User: The target is a DUF1491 family protein from Rhodospirillales.

Target sequence: MDSVSWDEERIASHVWIMAGIRSSNQRGIPAMLRHRGEAMSGLLLLKIALLDGTARAYTQQRDLDGRLGWMGVPRDEALPEPEIEAYLERTLARDPDLWLVEVEDPQGRNPFAETALG

Starting nanobody, numbered sequentially along its chain: QVQLQESGGGLVQAGGSLRLSCTVSGRTNVIAPLGWFRQAAGKGREFVAAMIWVIGTTYHTDSVKGRFTISKDSAKNTMYLQMNSLKPEDTAVYYCAHLPVGAERLRASNVNNWGQGTQVTVSS

Modelled complex:
Amino acid sequence: MDSVSWDEERIASHVWIMAGIRSSNQRGIPAMLRHRGEAMSGLLLLKIALLDGTARAYTQQRDLDGRLGWMGVPRDEALPEPEIEAYLERTLARDPDLWLVEVEDPQGRNPFAETALG
Amino acid sequence: QVQLQESGGGLVQAGGSLRLSCTVSGRTNVIAPLGWFRQAAGKGREFVAAMIWVIGTTYHTDSVKGRFTISKDSAKNTMYLQMNSLKPEDTAVYYCAHLPVGAERLRASNVNNWGQGTQVTVSS
Repeated sequence: MDSVSWDEERIASHVWIMAGIRSSNQRGIPAMLRHRGEAMSGLLLLKIALLDGTARAYTQQRDLDGRLGWMGVPRDEALPEPEIEAYLERTLARDPDLWLVEVEDPQGRNPFAETALG
Repeated sequence: QVQLQESGGGLVQAGGSLRLSCTVSGRTNVIAPLGWFRQAAGKGREFVAAMIWVIGTTYHTDSVKGRFTISKDSAKNTMYLQMNSLKPEDTAVYYCAHLPVGAERLRASNVNNWGQGTQVTVSS
């Protein structure tokens, strides 16, 4: 079965997530791990606190070609922080394999985005 | 736009060495994997080696472990593939490749951007 094929050429989730946290902090965008998910294949749930009482959140989503992207959740906009927190709590309760990283950035930058942040 | 430009290919005798270079330009995320794939005549592109730039973690396919070493020079935005103990079966076009942040597998189907390729020919 194709789902049991084990290629050793995997990039574990903990590797790139922890690298992203370190890189963000080195660039002056505070980032912290709030929840440790499944080490090998857990997906990332990202909160960006805008420091004005609102936040944005993102989850990874694959397109039809299998490429990862970022989708704004629960909606693609800044929302009151308590609403974002309630969403994150429900989401993690349903899927504890997800990783949760919180970023603090008034500009709302996503340090995990494909395009370089500087 | 990420642009990738390979150099350093050529003809070499079996047992010899070559160093490939890949200069990266444009805006990239330093946590995205960069790597090398190769395509032998009549075959698809297969993974050779990759690294996560910011932390230096490297990956190599089994057939090149111990012979090929991936490295970088951050000042020059250049990734290298040092190929030692070359064998005729290493003959291929070698491509520099950029993969997305969070790519789970080092497969050609996951590659976002390719370089133009550089030919490596290993004679017996």

All structures and binding outcomes here are computed predictions, not measurements.

User: What does Thr57Val do in the binder's CDR2?

Reply: It is predicted to be harmless, with no gain either. Threonine grazes target Val15, and the similarly sized valine makes no lasting contact, so the hydroxyl seems dispensable. The starting design remains the reference.

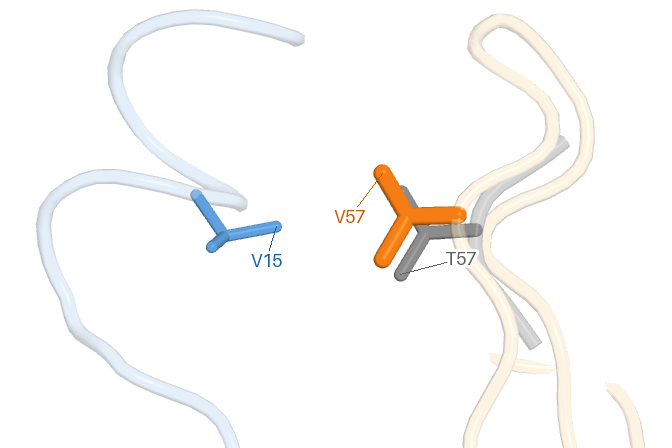
Thr57Val beside target Val15, with the old side chain gray, the new one orange and target residues blue. Dashes in these pictures mark polar contacts in a single prediction; some don't hold up in repeat predictions, and the text doesn't count them.

User: What about Asn112Asp in CDR3?

Reply: This is predicted to stabilize the complex, and it becomes the reference. Asparagine lightly touches target Arg67 and Glu114. Aspartate puts a negative charge near Glu114, normally unfavorable, so the contacts don't explain the gain.

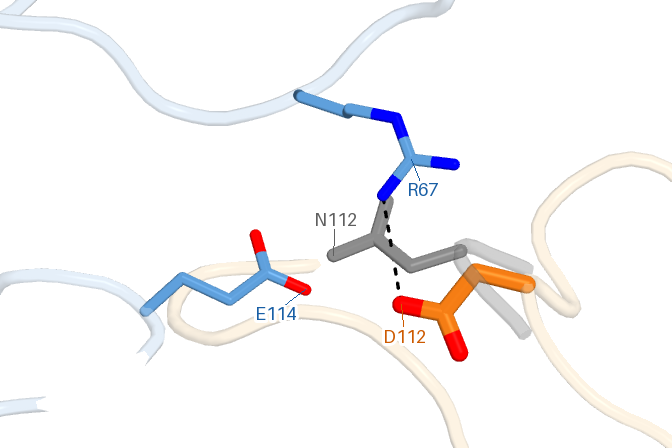
Asn112Asp with target Arg67 and Glu114.

User: And Val54Pro, Ile55Val and Thr57Ile in CDR2, with Glu104Asn in CDR3?

Reply: The modelled interface deteriorates sharply, leaving no reliable pose. In the reference, binder Ile55 and Thr57 rest on the target's helical Ala19 and Val15, while binder Glu104 lies against target Arg62. Proline could distort CDR2 and asparagine removes a charge complementary to arginine, but the effects can't be separated.

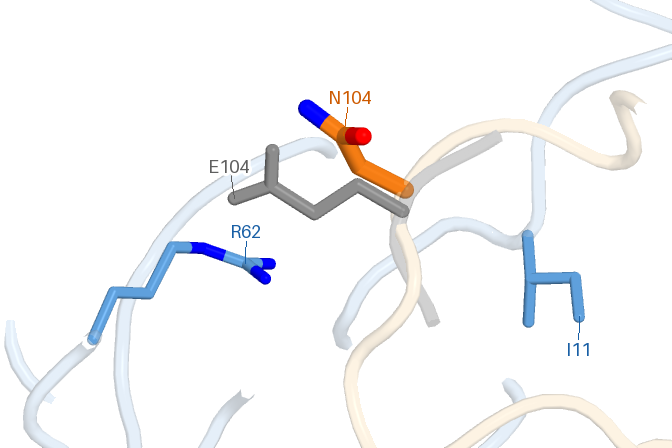
Glu104Asn with target Ile11 and Arg62.

User: How does Leu106Met in CDR3 fare?

Reply: It is predicted to bind much more weakly. Both residues pair backbones with target Glu9 and sit against Glu9 and Ile11, so the contacts offer little explanation. Branched leucine may fit better than flexible methionine.

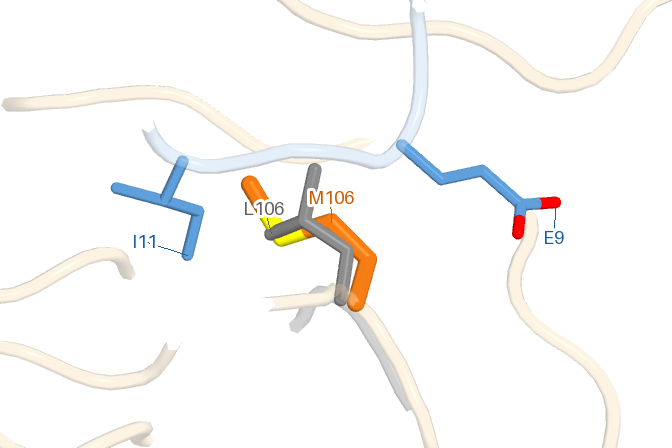
Leu106Met with target Glu9 and Ile11.

User: What happens with Val30Asp in CDR1?

Reply: The modelled interface improves greatly, making this the new reference. Valine only skims target Ser23, whereas aspartate hydrogen-bonds to it and contacts target Leu117. Binder Thr28 also gains hydrogen bonds to the backbone of target Glu114 and Ala116 and settles against Thr115. Aspartate plausibly positions CDR1 along the target's tail.

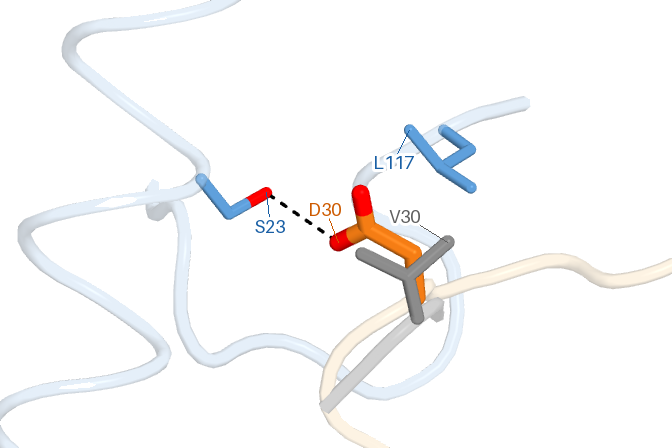
Val30Asp with target Ser23 and Leu117.

User: Does Tyr59Phe in CDR2 change anything?

Reply: Predicted binding is essentially unchanged, and the reference stays. Either ring covers target Ile11, suggesting that the hydroxyl adds little. Binder Asn29 loses a hydrogen bond to the backbone of target Pro111 at no evident cost.

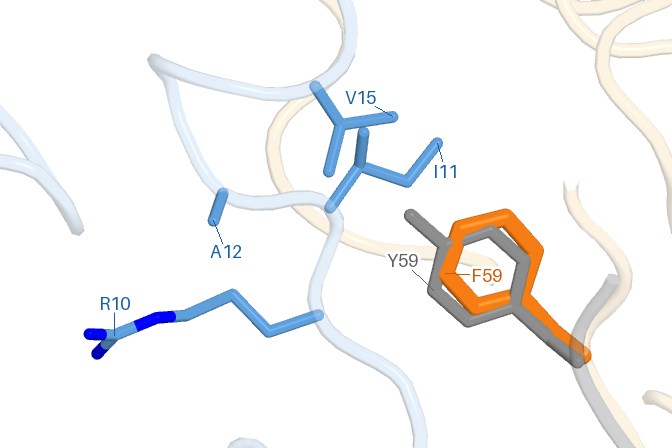
Tyr59Phe with target Arg10, Ile11, Ala12 and Val15.

User: And Pro33Leu in CDR1?

Reply: It is predicted to destabilize the complex severely. Leucine still meets target Ile11, but the pose moves. Binder Thr28 loses its hold on target Glu114 through Ala116, while binder Val24, Gly26 and Arg27 engage the tail instead. Compact, rigid proline probably maintains the loop's alignment.

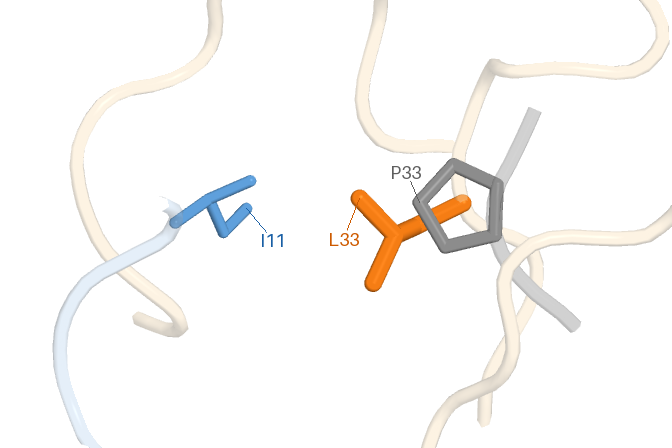
Pro33Leu with target Ile11.

User: This round combines Arg27Leu in CDR1, Val54Gly in CDR2, and His98Arg and Gly102Ala in CDR3. What results?

Reply: The set is predicted to be harmful and is dropped. Binder Arg98 gains a salt bridge with target Glu114, and binder Ala102 trades a backbone hydrogen bond to target Arg62 for contact with Trp16 and Leu68. Binder position 27 stays peripheral, but glycine at 54 gives up valine's packing on target Ala19, Arg22 and Ser23. The losses may outweigh the gains, though no substitution is isolated.

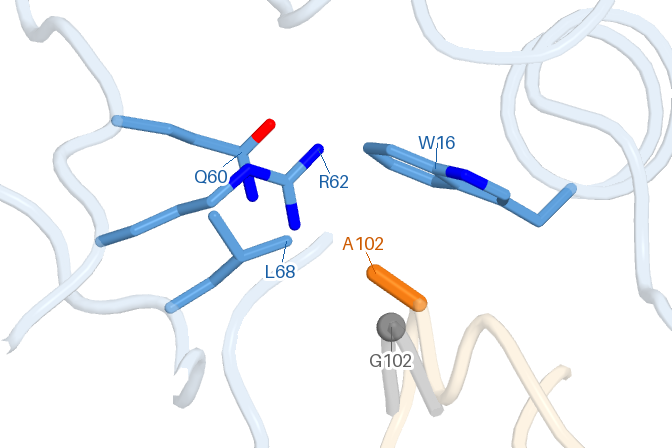
Gly102Ala with target Trp16, Gln60, Arg62 and Leu68.

User: What does Arg105Ala do in CDR3?

Reply: It is predicted to be harmless, without displacing the reference. Arginine lies against the target's like-charged Arg10, while alanine just brushes Glu9 and Arg10. Lost packing and relieved repulsion may cancel.

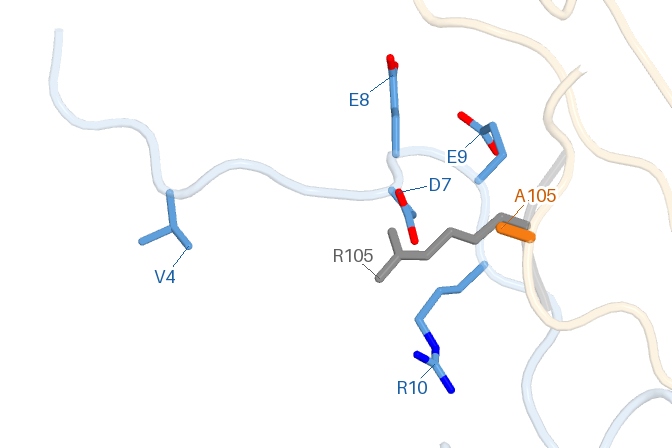
Arg105Ala with target Val4, Asp7, Glu8, Glu9 and Arg10.

User: What about Asp30Tyr in CDR1?

Reply: This variant is predicted to bind far more weakly. Tyrosine keeps neither the hydrogen bond to target Ser23 nor the contact with Leu117, and binder Thr28 loses its backbone pairing with Leu117. The bulky ring seems unable to take aspartate's place between helix and tail.

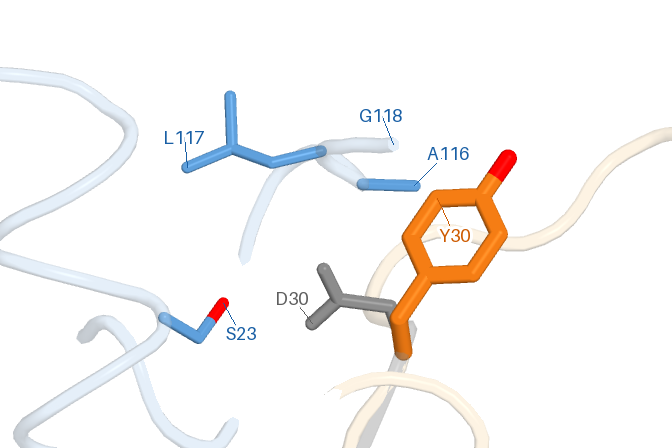
Asp30Tyr with target Ser23, Ala116, Leu117 and Gly118.

User: And Asp30Thr?

Reply: The modelled interface deteriorates, though less than with tyrosine. Threonine hardly reaches target Ser23, and binder Thr28 loses the contacts that arrived with aspartate. Being small and polar is apparently not enough, and Asp30 stays.

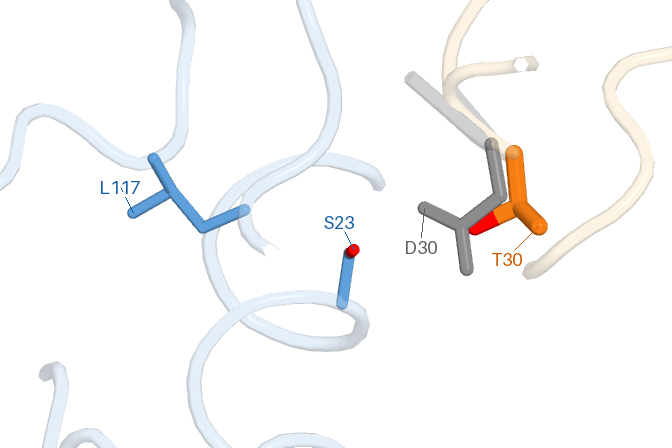
Asp30Thr with target Ser23 and Leu117.

User: How do Thr28Arg, Ile31Val and Pro33Lys in CDR1 fare with Leu106Phe in CDR3?

Reply: Together they are predicted to be very harmful, and no dependable pose emerges. In the reference, binder Thr28 holds the target's tail, binder Ile31 sits on target Ala19, Gly20 and Phe112, and binder Pro33 and Leu106 meet target Ile11. Resizing these side chains could spoil the fit, with the individual costs unknown.

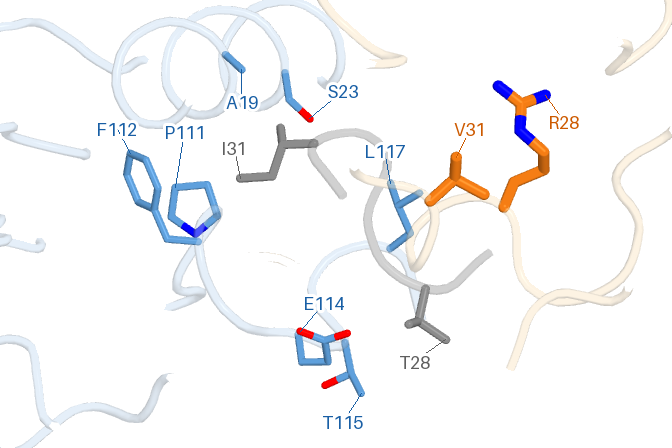
Ile31Val and Thr28Arg overlaid on the reference pose, with target Ala19, Phe112, Glu114, Thr115 and neighbors.

User: What about Pro33Asn in CDR1, Thr57Ser and Tyr59Gln in CDR2, and Val101Thr in CDR3?

Reply: They are predicted to destabilize the complex greatly, with no convincing placement on the target. Binder Pro33 and Tyr59 originally cover target Ile11, while binder Thr57 and Val101 meet target Val15 and Glu114, respectively. Every replacement is more polar, so the group may remove too much hydrophobic contact.

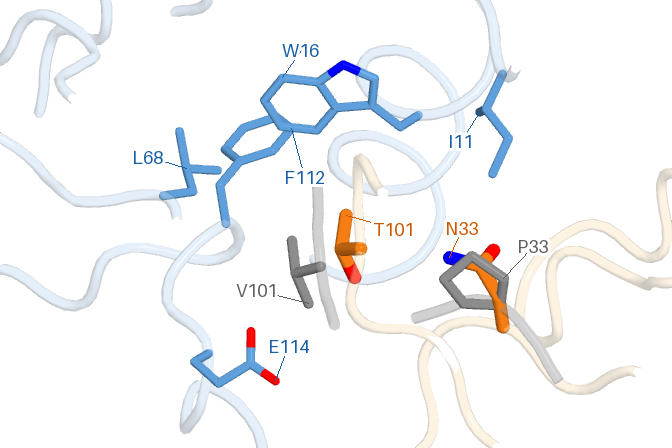
Val101Thr and Pro33Asn overlaid on the reference pose, with target Ile11, Trp16, Leu68, Phe112 and Glu114.

User: And Asp30Asn in CDR1, Tyr59Glu in CDR2, and Val101Lys and Gly102Asp in CDR3?

Reply: Much weaker binding is predicted, and the pose is unresolved. The set alters the partner of target Ser23, swaps the ring over target Ile11 for a charge, and adds charges where CDR3's backbone bonds to target Glu114 and Arg62. Burying charges may be costly, and Asp30Asn cannot be judged separately.

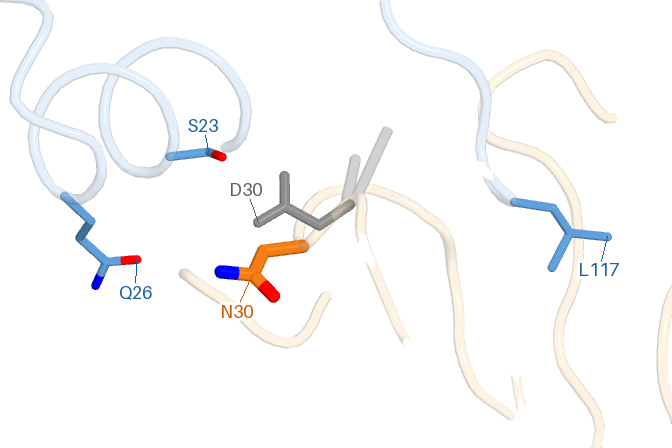
Asp30Asn with target Ser23, Gln26 and Leu117.

User: What does Ile55Tyr do in CDR2?

Reply: The modelled interface holds about steady, so isoleucine stays. Tyrosine keeps the contacts with target Val15, Ala19 and Arg22 and adds Met18. This helix face seems to have room for a ring without rewarding it.

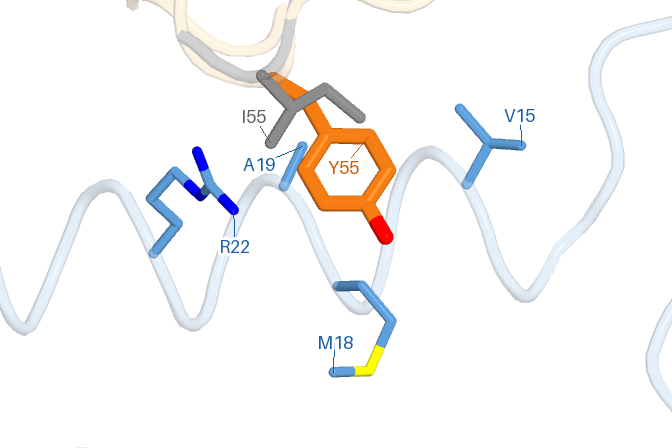
Ile55Tyr with target Val15, Met18, Ala19 and Arg22.

User: This round has Ala32Ser in CDR1, Thr57Val in CDR2, and Pro100Ala and Arg105Glu in CDR3. How does it turn out?

Reply: The combination is predicted to bind more tightly and becomes the reference. Binder position 32 still makes no lasting contact, and binder Val57 rests on target Val15 as threonine did. Binder Ala100 sits against target Arg67, which proline only grazed. Binder Glu105 removes the like-charge pairing with target Arg10 but creates one with Asp7.

Elsewhere, binder Thr61 gains a hydrogen bond to target Glu9, and binder Asn29 bonds to the backbone of target Glu114 instead of Pro111 and Ala113. No single substitution can take the credit.

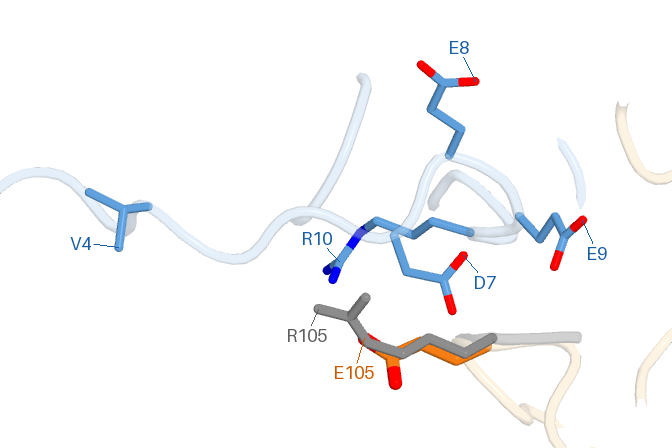
Arg105Glu with target Val4, Asp7, Glu8, Glu9 and Arg10.

User: What about Asn29Asp in CDR1, with Gly102Tyr, Ala103Thr and Glu104Lys in CDR3?

Reply: The modelled interface deteriorates badly. Binder Tyr102 and Thr103 gain contacts with target Trp16, but binder Lys104 replaces the salt bridge to target Arg62 with a like charge near Arg10. Binder Asp29 and Thr28 also lose hydrogen bonds to the target's tail. The new contacts apparently cannot offset these losses.

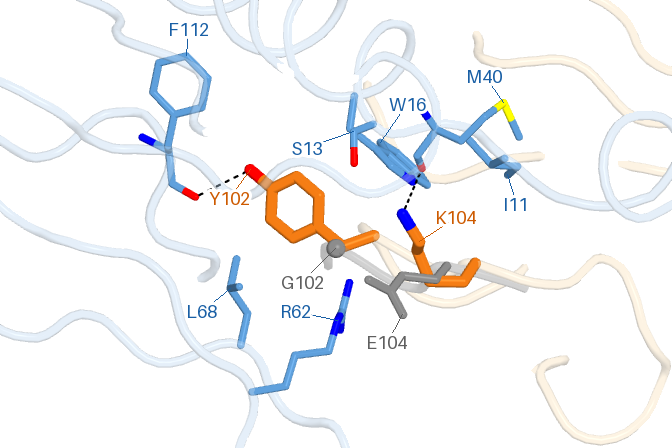
Glu104Lys and Gly102Tyr with target Ile11, Trp16, Arg62, Leu68, Phe112 and neighbors.

User: And Ile31Met in CDR1, Ile52Val and Ile55Lys in CDR2, and Leu106Tyr in CDR3?

Reply: These are predicted to be severely harmful, yielding no trustworthy pose. In the reference, binder Ile31 and Ile55 cover the target helix around Ala19, binder Ile52 touches it lightly, and binder Leu106 meets target Glu9 and Ile11. Changing their shape and polarity may disrupt this packing, though the cause isn't isolated.

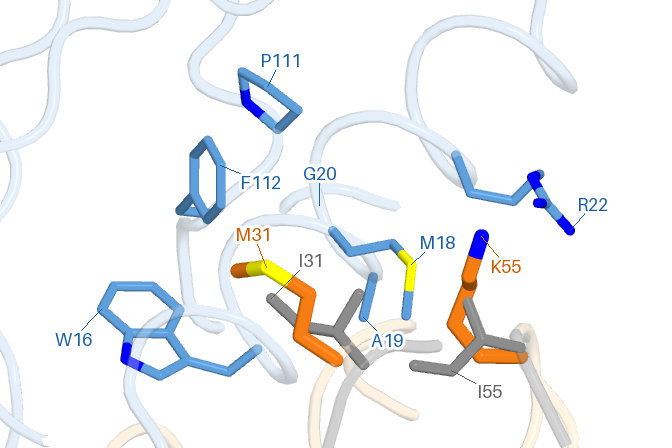
Ile31Met and Ile55Lys overlaid on the reference pose, with target Trp16, Ala19, Arg22, Phe112 and neighbors.

User: Which design is best overall?

Reply: The one carrying Val30Asp, Ala32Ser, Thr57Val, Pro100Ala, Arg105Glu and Asn112Asp. It has a confidently modelled interface and is predicted to bind far more tightly than the start.

Its sequence is: QVQLQESGGGLVQAGGSLRLSCTVSGRTNDISPLGWFRQAAGKGREFVAAMIWVIGVTYHTDSVKGRFTISKDSAKNTMYLQMNSLKPEDTAVYYCAHLAVGAEELRASNVDNWGQGTQVTVSS

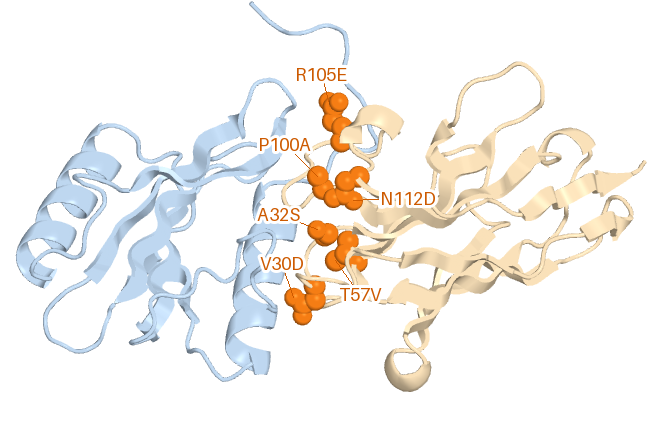
The final complex, with the target pale blue, the binder pale orange and side chains that differ from the start as orange spheres.

User: What does this target want from a binder?

Reply: The predictions favor aspartate at binder position 30, bonded to target Ser23, with binder Thr28 and Asn29 holding the backbone of the target's tail. They favor hydrophobic cover of the target helix by binder Ile31, Val54 and either isoleucine or tyrosine at 55. Around target Ile11, they favor binder Pro33, Leu106 and an aromatic ring at 59.

In CDR3, Asp112 is preferred to asparagine for unclear reasons, and Glu104 suits target Arg62, though it is never changed alone. Binder positions 57 and 105 appear more tolerant.

The predictions argue against valine, threonine or tyrosine at binder position 30, leucine at 33 and methionine at 106. They also disfavor adding several polar or charged residues over the hydrophobic surface, or gaining new contacts at the expense of the hold on the tail.